# Side-chain swaps in a nanobody against a Corynebacterium HAD family hydrolase

The surface covered by this nanobody lay mostly in the C-terminal part of the target, where strands, helices and loops presented both hydrophobic and charged side chains. The target was a HAD family hydrolase from Corynebacterium, possibly a single domain of it.

Target sequence: MPEERAMELFQVYLKHYADSWRAYPDAVDALRRALATSATVGIFTNGAQDLQKDKLVRTGLWDDRLVMFATAQLGAAKPQPASYAAVLERLALPAESVLVIGDSLRNDVLGSRAAGMHAIHLDRTGAGEVASLREIEFA

Starting nanobody (VHH): QWQLVESGGGLVQAGGSLRLSCTASGFTSNNYVGGWYRQTAGNEREWVAFIDSNGITAYADSVKGRFTISRDNAKNTVYLQMNSLKPEDTAVYYCAAFDVRRVTFSWGQGTPVTVSS

Structure prediction before any mutation:
Amino acid sequence: MPEERAMELFQVYLKHYADSWRAYPDAVDALRRALATSATVGIFTNGAQDLQKDKLVRTGLWDDRLVMFATAQLGAAKPQPASYAAVLERLALPAESVLVIGDSLRNDVLGSRAAGMHAIHLDRTGAGEVASLREIEFA
Amino acid sequence: QWQLVESGGGLVQAGGSLRLSCTASGFTSNNYVGGWYRQTAGNEREWVAFIDSNGITAYADSVKGRFTISRDNAKNTVYLQMNSLKPEDTAVYYCAAFDVRRVTFSWGQGTPVTVSS
Repeated sequence: MPEERAMELFQVYLKHYADSWRAYPDAVDALRRALATSATVGIFTNGAQDLQKDKLVRTGLWDDRLVMFATAQLGAAKPQPASYAAVLERLALPAESVLVIGDSLRNDVLGSRAAGMHAIHLDRTGAGEVASLREIEFA
Repeated sequence: QWQLVESGGGLVQAGGSLRLSCTASGFTSNNYVGGWYRQTAGNEREWVAFIDSNGITAYADSVKGRFTISRDNAKNTVYLQMNSLKPEDTAVYYCAAFDVRRVTFSWGQGTPVTVSS
């Protein structure tokens, strides 16, 4: 069978610094590398879509090819199982074709794995699977 | 690049136990997520369990409390201990490994498990 890999990338990518929002440099790089693949790339975030999209635009991370999965529109928040099911339904993909990259062990990693998705735990202190998104080699 | 070899499948009576093993070759680090899936004829593969490089696990609801996934990083091996087996656990069991850094995953060839009543 021809192999078309359909892996969906979800990132928790913004951190509030002191008096402003700004993107981590490795998140900018990782997002651009992910968008250069054939995969659908999305942002899976708790909160309201317009607010979260505004943050991405202001930090330079937004790209019109991104798909936004904001939990206010999904009707369920992470780590509720319904939130992951809603993402899978909207993507129309099997769970094993979806990759979630995030820094919340509970919301991004364990919740996604319990839904049958793949996940990568980013922990910039080094306690996760990767400490930087630069460690990830997007095909 | 990776080869995964499952073993330990077979025929067992309901209520019995089996231990599946999956040995990976071609991996040079422990930074992968190990997993098990299963499949009955005519159906899609069903996720069973994951274990990450730190030993954190997740299970499908249908197997919680009965199955335990574990790993031995020195042997590059992932295990699935299956207790209190039921006829509905009958399937071909597939080992899977997800290379976190390369964003790639592989399947083994499968090991059949039959649970008779």

All structures and outcomes came from computational prediction, with nothing measured at the bench. Residues were numbered sequentially along each chain, not by an antibody scheme.

## 1. Ala58 to Ser, Phe98 to Tyr

Swapping Ala58 to Ser in CDR2 and Phe98 to Tyr in CDR3 had a strongly negative predicted effect. In the starting design, Ala58 lay against target Arg113, and Phe98 against target Leu99, His118 and Ile120. The mutant could not be placed reliably. Burying a hydroxyl in that largely hydrophobic patch may have been costly, but neither swap was tested alone.

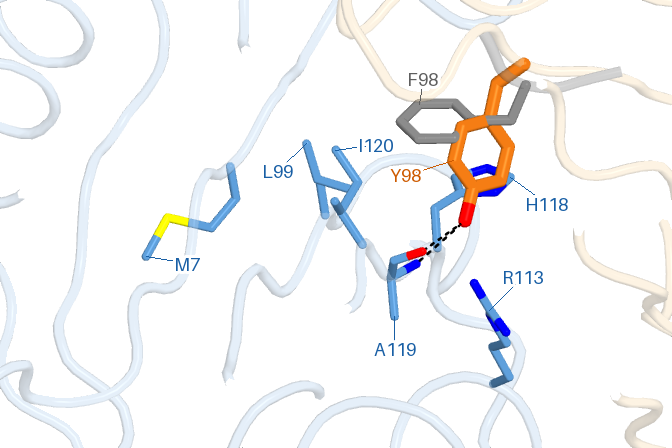
Phe98 to Tyr near target Leu99, His118 and Ile120, with the old side chain gray, the new one orange and target residues blue. Each close-up shows one of several predicted models, with close polar atoms joined by dashes; the description keeps to bonds found in a majority of the models.

## 2. Asn31 to His, Thr104 to Ser

With Asn31 to His in CDR1 and Thr104 to Ser in CDR3, the mutant scored about level with the start and was not kept. It lost Asn31's hydrogen bond to the backbone of target Glu129 and Thr104's faint contact with target Arg5, suggesting that neither was essential.

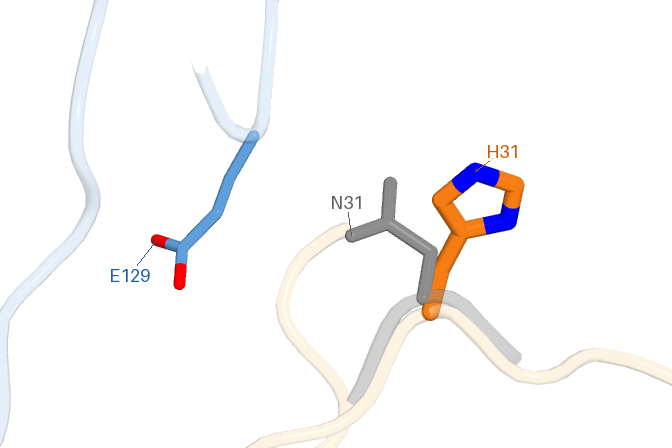
Asn31 to His beside target Glu129.

## 3. Ser53 to Tyr, Val103 to Lys

Ser53 to Tyr in CDR2 and Val103 to Lys in CDR3 scored far below the start. Ser53 had grazed target Glu129, while Val103 had skimmed target Arg5, Leu99, Ile136 and Glu137. No dependable binding arrangement emerged. Either the ring's bulk or a charge beside hydrophobic residues could have been responsible.

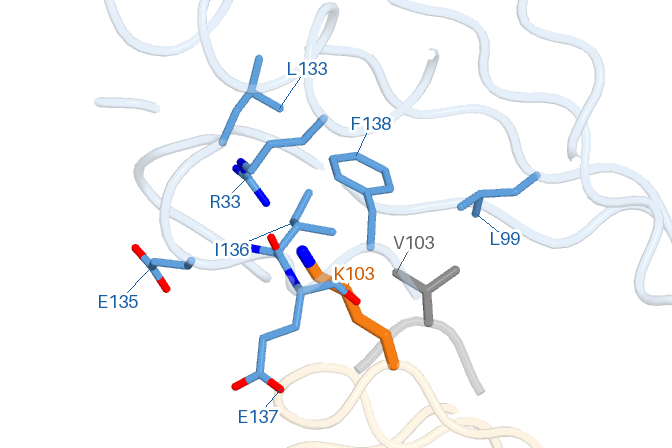
Val103 to Lys, laid onto the earlier pose, near target Leu99, Ile136 and Glu137.

## 4. Phe105 to Leu

The predicted effect of Phe105 to Leu in CDR3 was positive, making this the best design so far. Phenylalanine had only brushed target Arg5 and His118, whereas leucine packed against His118. The smaller, branched side chain probably fitted there more easily than a rigid ring.

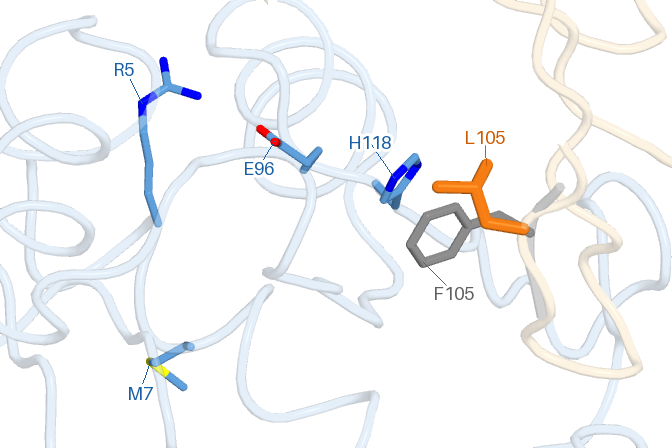
Phe105 to Leu near target Arg5, Met7, Glu96 and His118.

## 5. Leu105 to Gly

Taking binder Leu105 to Gly left the mutant far below the best design so far. Packing on target His118 gave way to a marginal contact with target Glu4, and a gained contact between binder Ile56 and the target's own Leu105 did not compensate. The lost side chain, and perhaps glycine's flexibility, likely explained the drop.

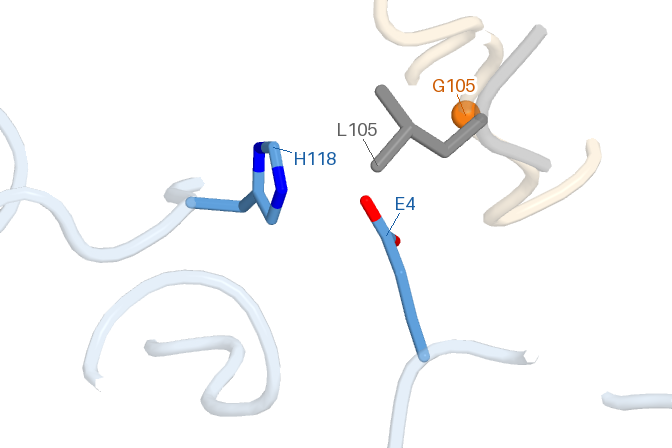
Binder Leu105 to Gly with target Glu4 and His118.

## 6. Phe50 to Tyr, Phe98 to His

Together, Phe50 to Tyr in CDR2 and Phe98 to His had a large negative predicted effect. Phe50 had covered target Arg113, Gly116, Met117 and His118, next to the patch under Phe98. Both new rings were more polar, which may have suited these packing sites poorly, though the modelled complex was too uncertain to tell.

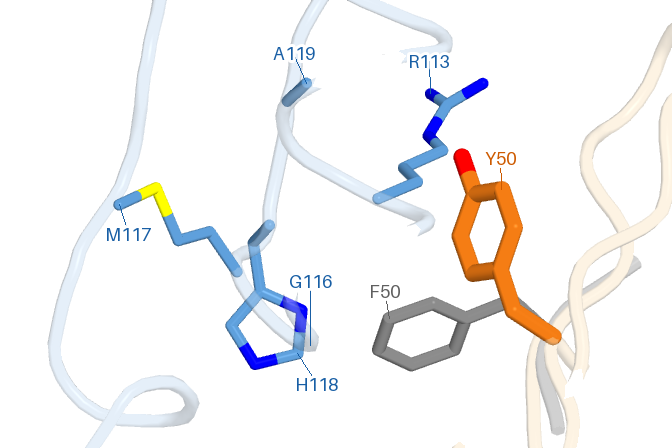
Phe50 to Tyr, overlaid on the earlier pose, with target Arg113, Gly116, Met117 and His118.

## 7. Val100 to Leu

Val100 to Leu, in CDR3, scored below the best design so far. Both side chains rested on target Ile120 and Glu129, so the contacts did not explain the difference. Valine's shorter shape may simply have fitted better.

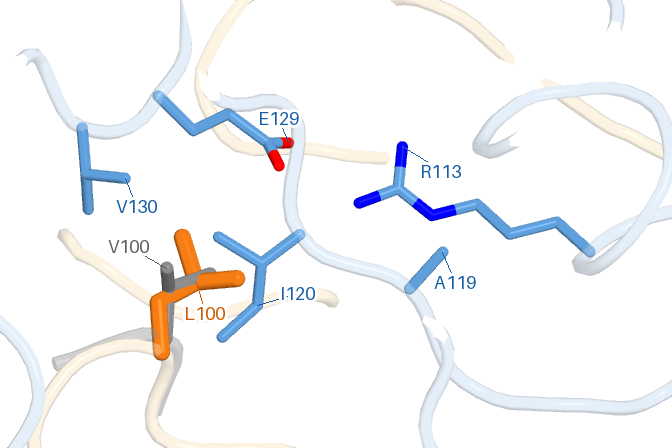
Val100 to Leu beside target Ile120 and Glu129.

## 8. Val100 to Trp, Arg101 to Tyr

For Val100 to Trp with Arg101 to Tyr, the predicted effect was strongly negative. Arg101 had formed a salt bridge with target Glu135 and a backbone-to-backbone hydrogen bond with target Glu137. The mutant had no trustworthy placement. Tyrosine could not supply the charge, and tryptophan may have crowded valine's site on target Ile120.

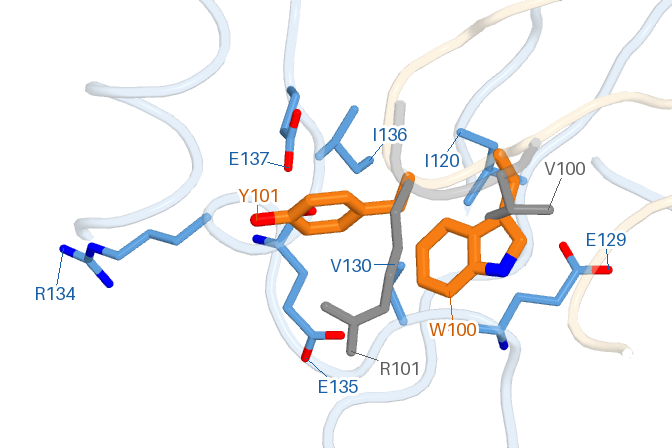
Val100 to Trp and Arg101 to Tyr, set on the earlier pose, near target Ile120, Glu129 and Glu135.

## 9. Phe50 to Pro, Val103 to Glu

The mutant carrying Phe50 to Pro and Val103 to Glu scored far below the best design so far, and its position on the target was uncertain. Proline removed the ring covering target Arg113 and His118 and may have distorted the backbone. Glutamate may have been unwelcome where valine had lightly touched target Leu99, Ile120, Ile136 and Glu137.

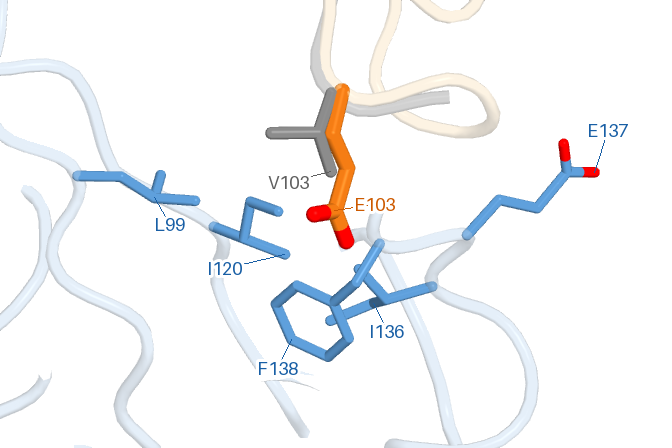
Val103 to Glu, placed on the earlier pose, near target Leu99, Ile120, Ile136 and Glu137.

## 10. Val100 to His, Val103 to Arg

A large negative predicted effect followed Val100 to His and Val103 to Arg. Both valines had bordered target Ile120, and their replacements yielded no convincing complex. Larger polar groups plausibly suited this hydrophobic area badly, although their separate costs were unknown.

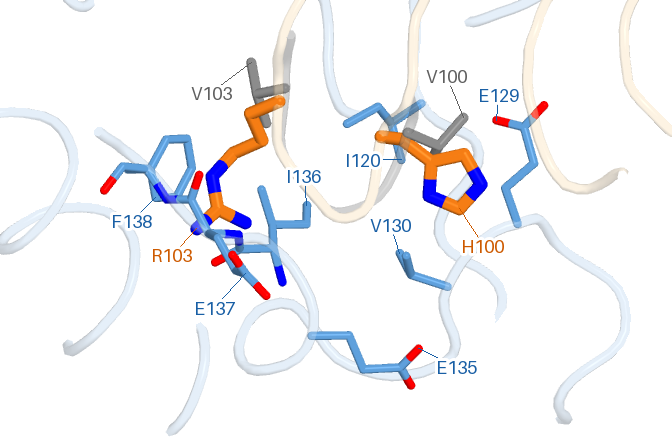
Val100 to His and Val103 to Arg, laid onto the earlier pose, near target Ile120, Glu129 and Glu137.

## 11. Val33 to Tyr, Tyr59 to Phe

Val33 to Tyr in CDR1, paired with Tyr59 to Phe in CDR2, scored far below the best design so far. Valine had only grazed target Arg113 and Glu129. The new tyrosine packed on target Arg113 and His118 and hydrogen-bonded to His118 and the Ala119 backbone.

However, binder Phe50 lost its packing on target Gly116 and His118, binder Ala58 came off Arg113, and position 59 lost a light touch on target Ala114. The tyrosine may have gained its contacts at its neighbours' expense.

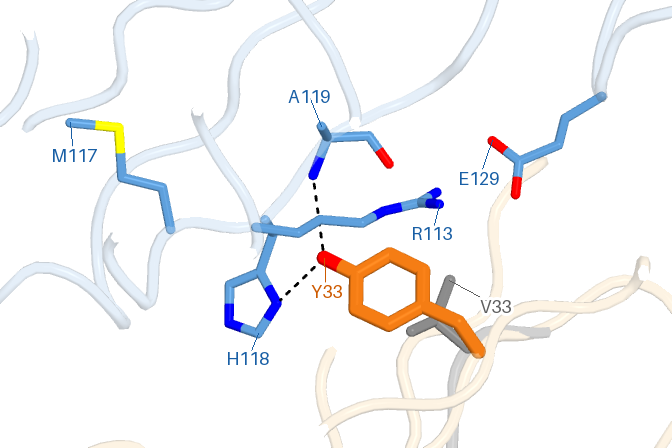
Val33 to Tyr with target Arg113, His118 and Ala119.

## 12. Ala58 to Thr, Asp99 to Leu

Ala58 to Thr and the CDR3 swap Asp99 to Leu had a positive predicted effect, and both were carried forward. Threonine lay against target Arg113 as alanine had, while binder position 99 made no consistent target contact before or after. The contacts left the gain unexplained.

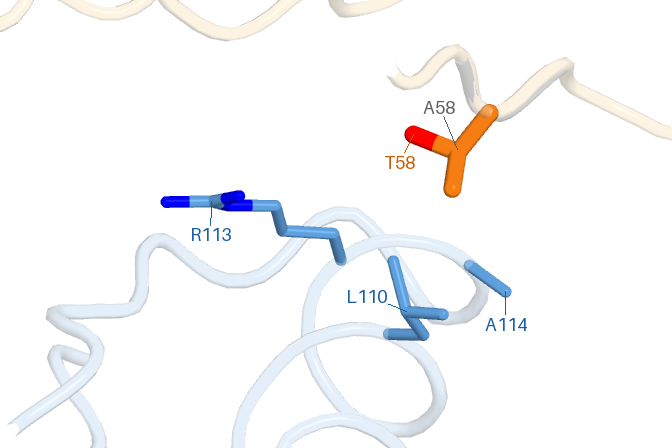
Ala58 to Thr near target Leu110, Arg113 and Ala114.

## 13. Arg101 to Glu, Leu105 to His

With Arg101 to Glu and Leu105 to His, the binder scored below the best design so far. The backbone hydrogen bond to target Glu137 survived, but the salt bridge with target Glu135 became a meeting of like charges. His105 merely skimmed target Glu96 and His118. Repulsion and looser packing could each have contributed.

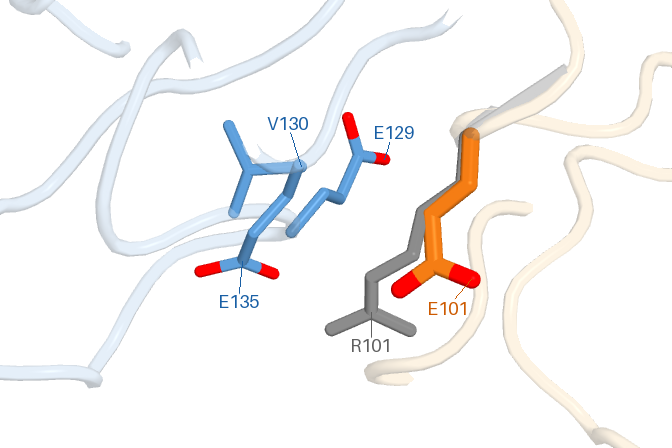
Arg101 to Glu near target Glu129, Val130 and Glu135.

## 14. Asp52 to His, Leu105 to Glu

The predicted effect was strongly negative for Asp52 to His in CDR2 combined with binder Leu105 to Glu. Asp52 had formed a salt bridge with target Arg113, despite lying near the like-charged target Glu129. No reliable complex was modelled, perhaps because the swaps removed both that acid and the leucine on target His118.

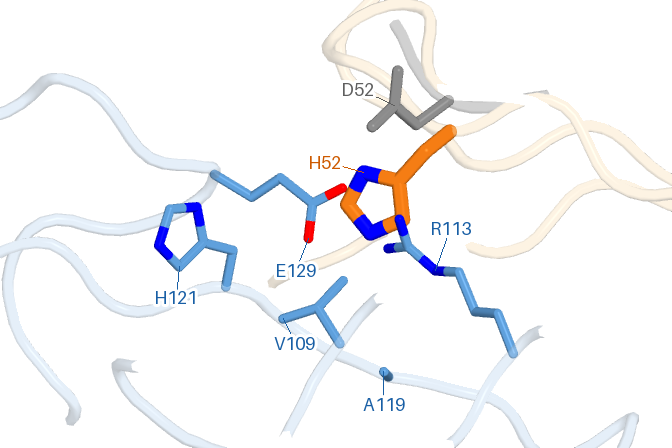
Asp52 to His, overlaid on the earlier pose, near target Arg113 and Glu129.

## 15. Ser29 to Asp, Ser53 to Lys

Ser29 to Asp in CDR1 with Ser53 to Lys scored above the best design so far and replaced it. Neither serine had held a steady target contact, nor did Asp29. Lys53, however, hydrogen-bonded to the backbone of target Gly128 and lay against target Glu129. Elsewhere, binder Val33 gained packing on target Arg113, and framework Trp107 on target Met1. A long, positive side chain plausibly suited this acidic loop, though the lysine was not tested alone.

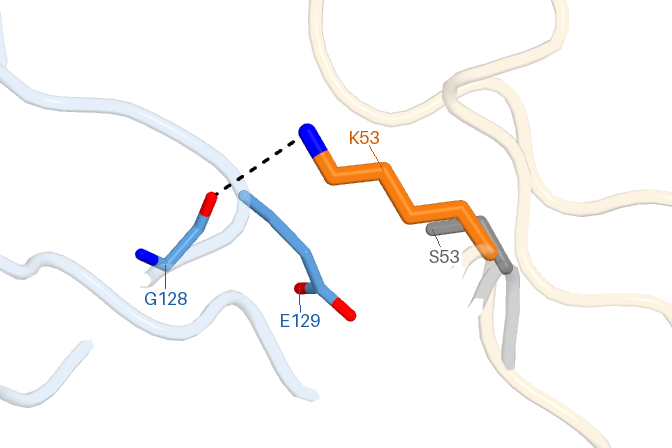
Ser53 to Lys beside target Gly128 and Glu129.

## 16. Ile56 to Leu

Ile56 to Leu in CDR2 had an essentially neutral predicted effect and was not retained. Isoleucine had just reached target Leu110, whereas leucine packed on target Leu105 and Leu110. Binder Val33 meanwhile lost its packing on target Arg113, possibly cancelling the gain.

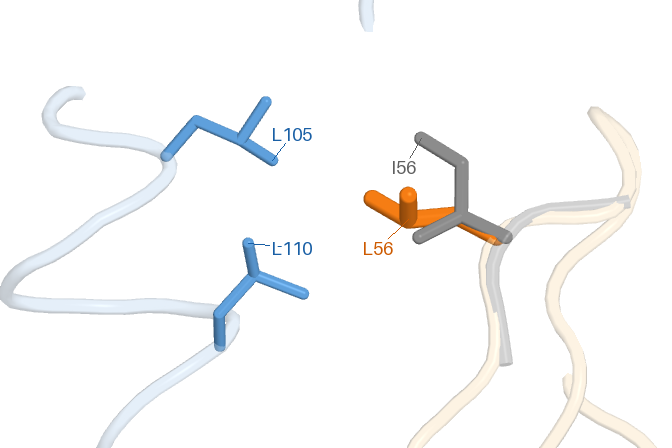
Ile56 to Leu with target Leu105 and Leu110.

## 17. Asp52 to Leu, Val100 to Ala

Swapping Asp52 to Leu and Val100 to Ala put the mutant far below the best design so far, with no credible placement. Leucine could not form the salt bridge to target Arg113, and alanine offered less surface to target Ile120 and Glu129. Either loss may have mattered.

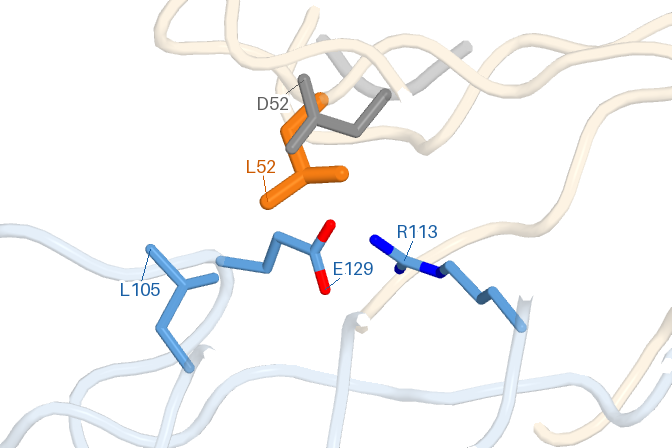
Asp52 to Leu near target Leu105, Arg113 and Glu129.

## The resulting design and the target's preferences

Mutant 15 was the best overall and scored far above the start. It carried Ser29 to Asp, Ser53 to Lys, Ala58 to Thr, Asp99 to Leu and Phe105 to Leu.

Final sequence: QWQLVESGGGLVQAGGSLRLSCTASGFTDNNYVGGWYRQTAGNEREWVAFIDKNGITTYADSVKGRFTISRDNAKNTVYLQMNSLKPEDTAVYYCAAFLVRRVTLSWGQGTPVTVSS

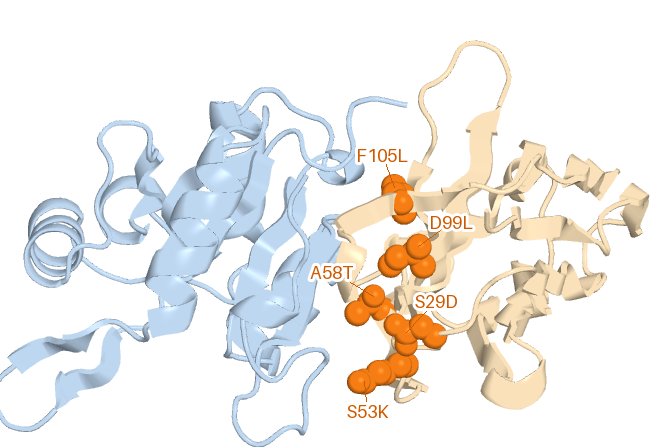
The final complex, with the target pale blue, the binder pale orange and side chains that differ from the start as orange spheres.

The predictions favored a hydrophobic centre. Binder Trp47 and Phe50 supplied aromatic cover for target Arg113 and Gly116, and binder Phe98 for target Leu99, His118 and Ile120. Compact valines at binder positions 100 and 103 adjoined that patch, with binder Leu105 on target His118. Single swaps directly supported valine at 100 and leucine at 105, while the other preferences rested on paired swaps or contacts alone.

Around this centre, the favored design matched the target's charges: binder Asp52 paired with Arg113, binder Arg101 with Glu135, and binder Lys53 lay along Glu129. The predictions argued against combinations that removed either salt bridge, made the central side chains more polar, or added bulk at binder positions 33 or 100, even when new hydrogen bonds appeared.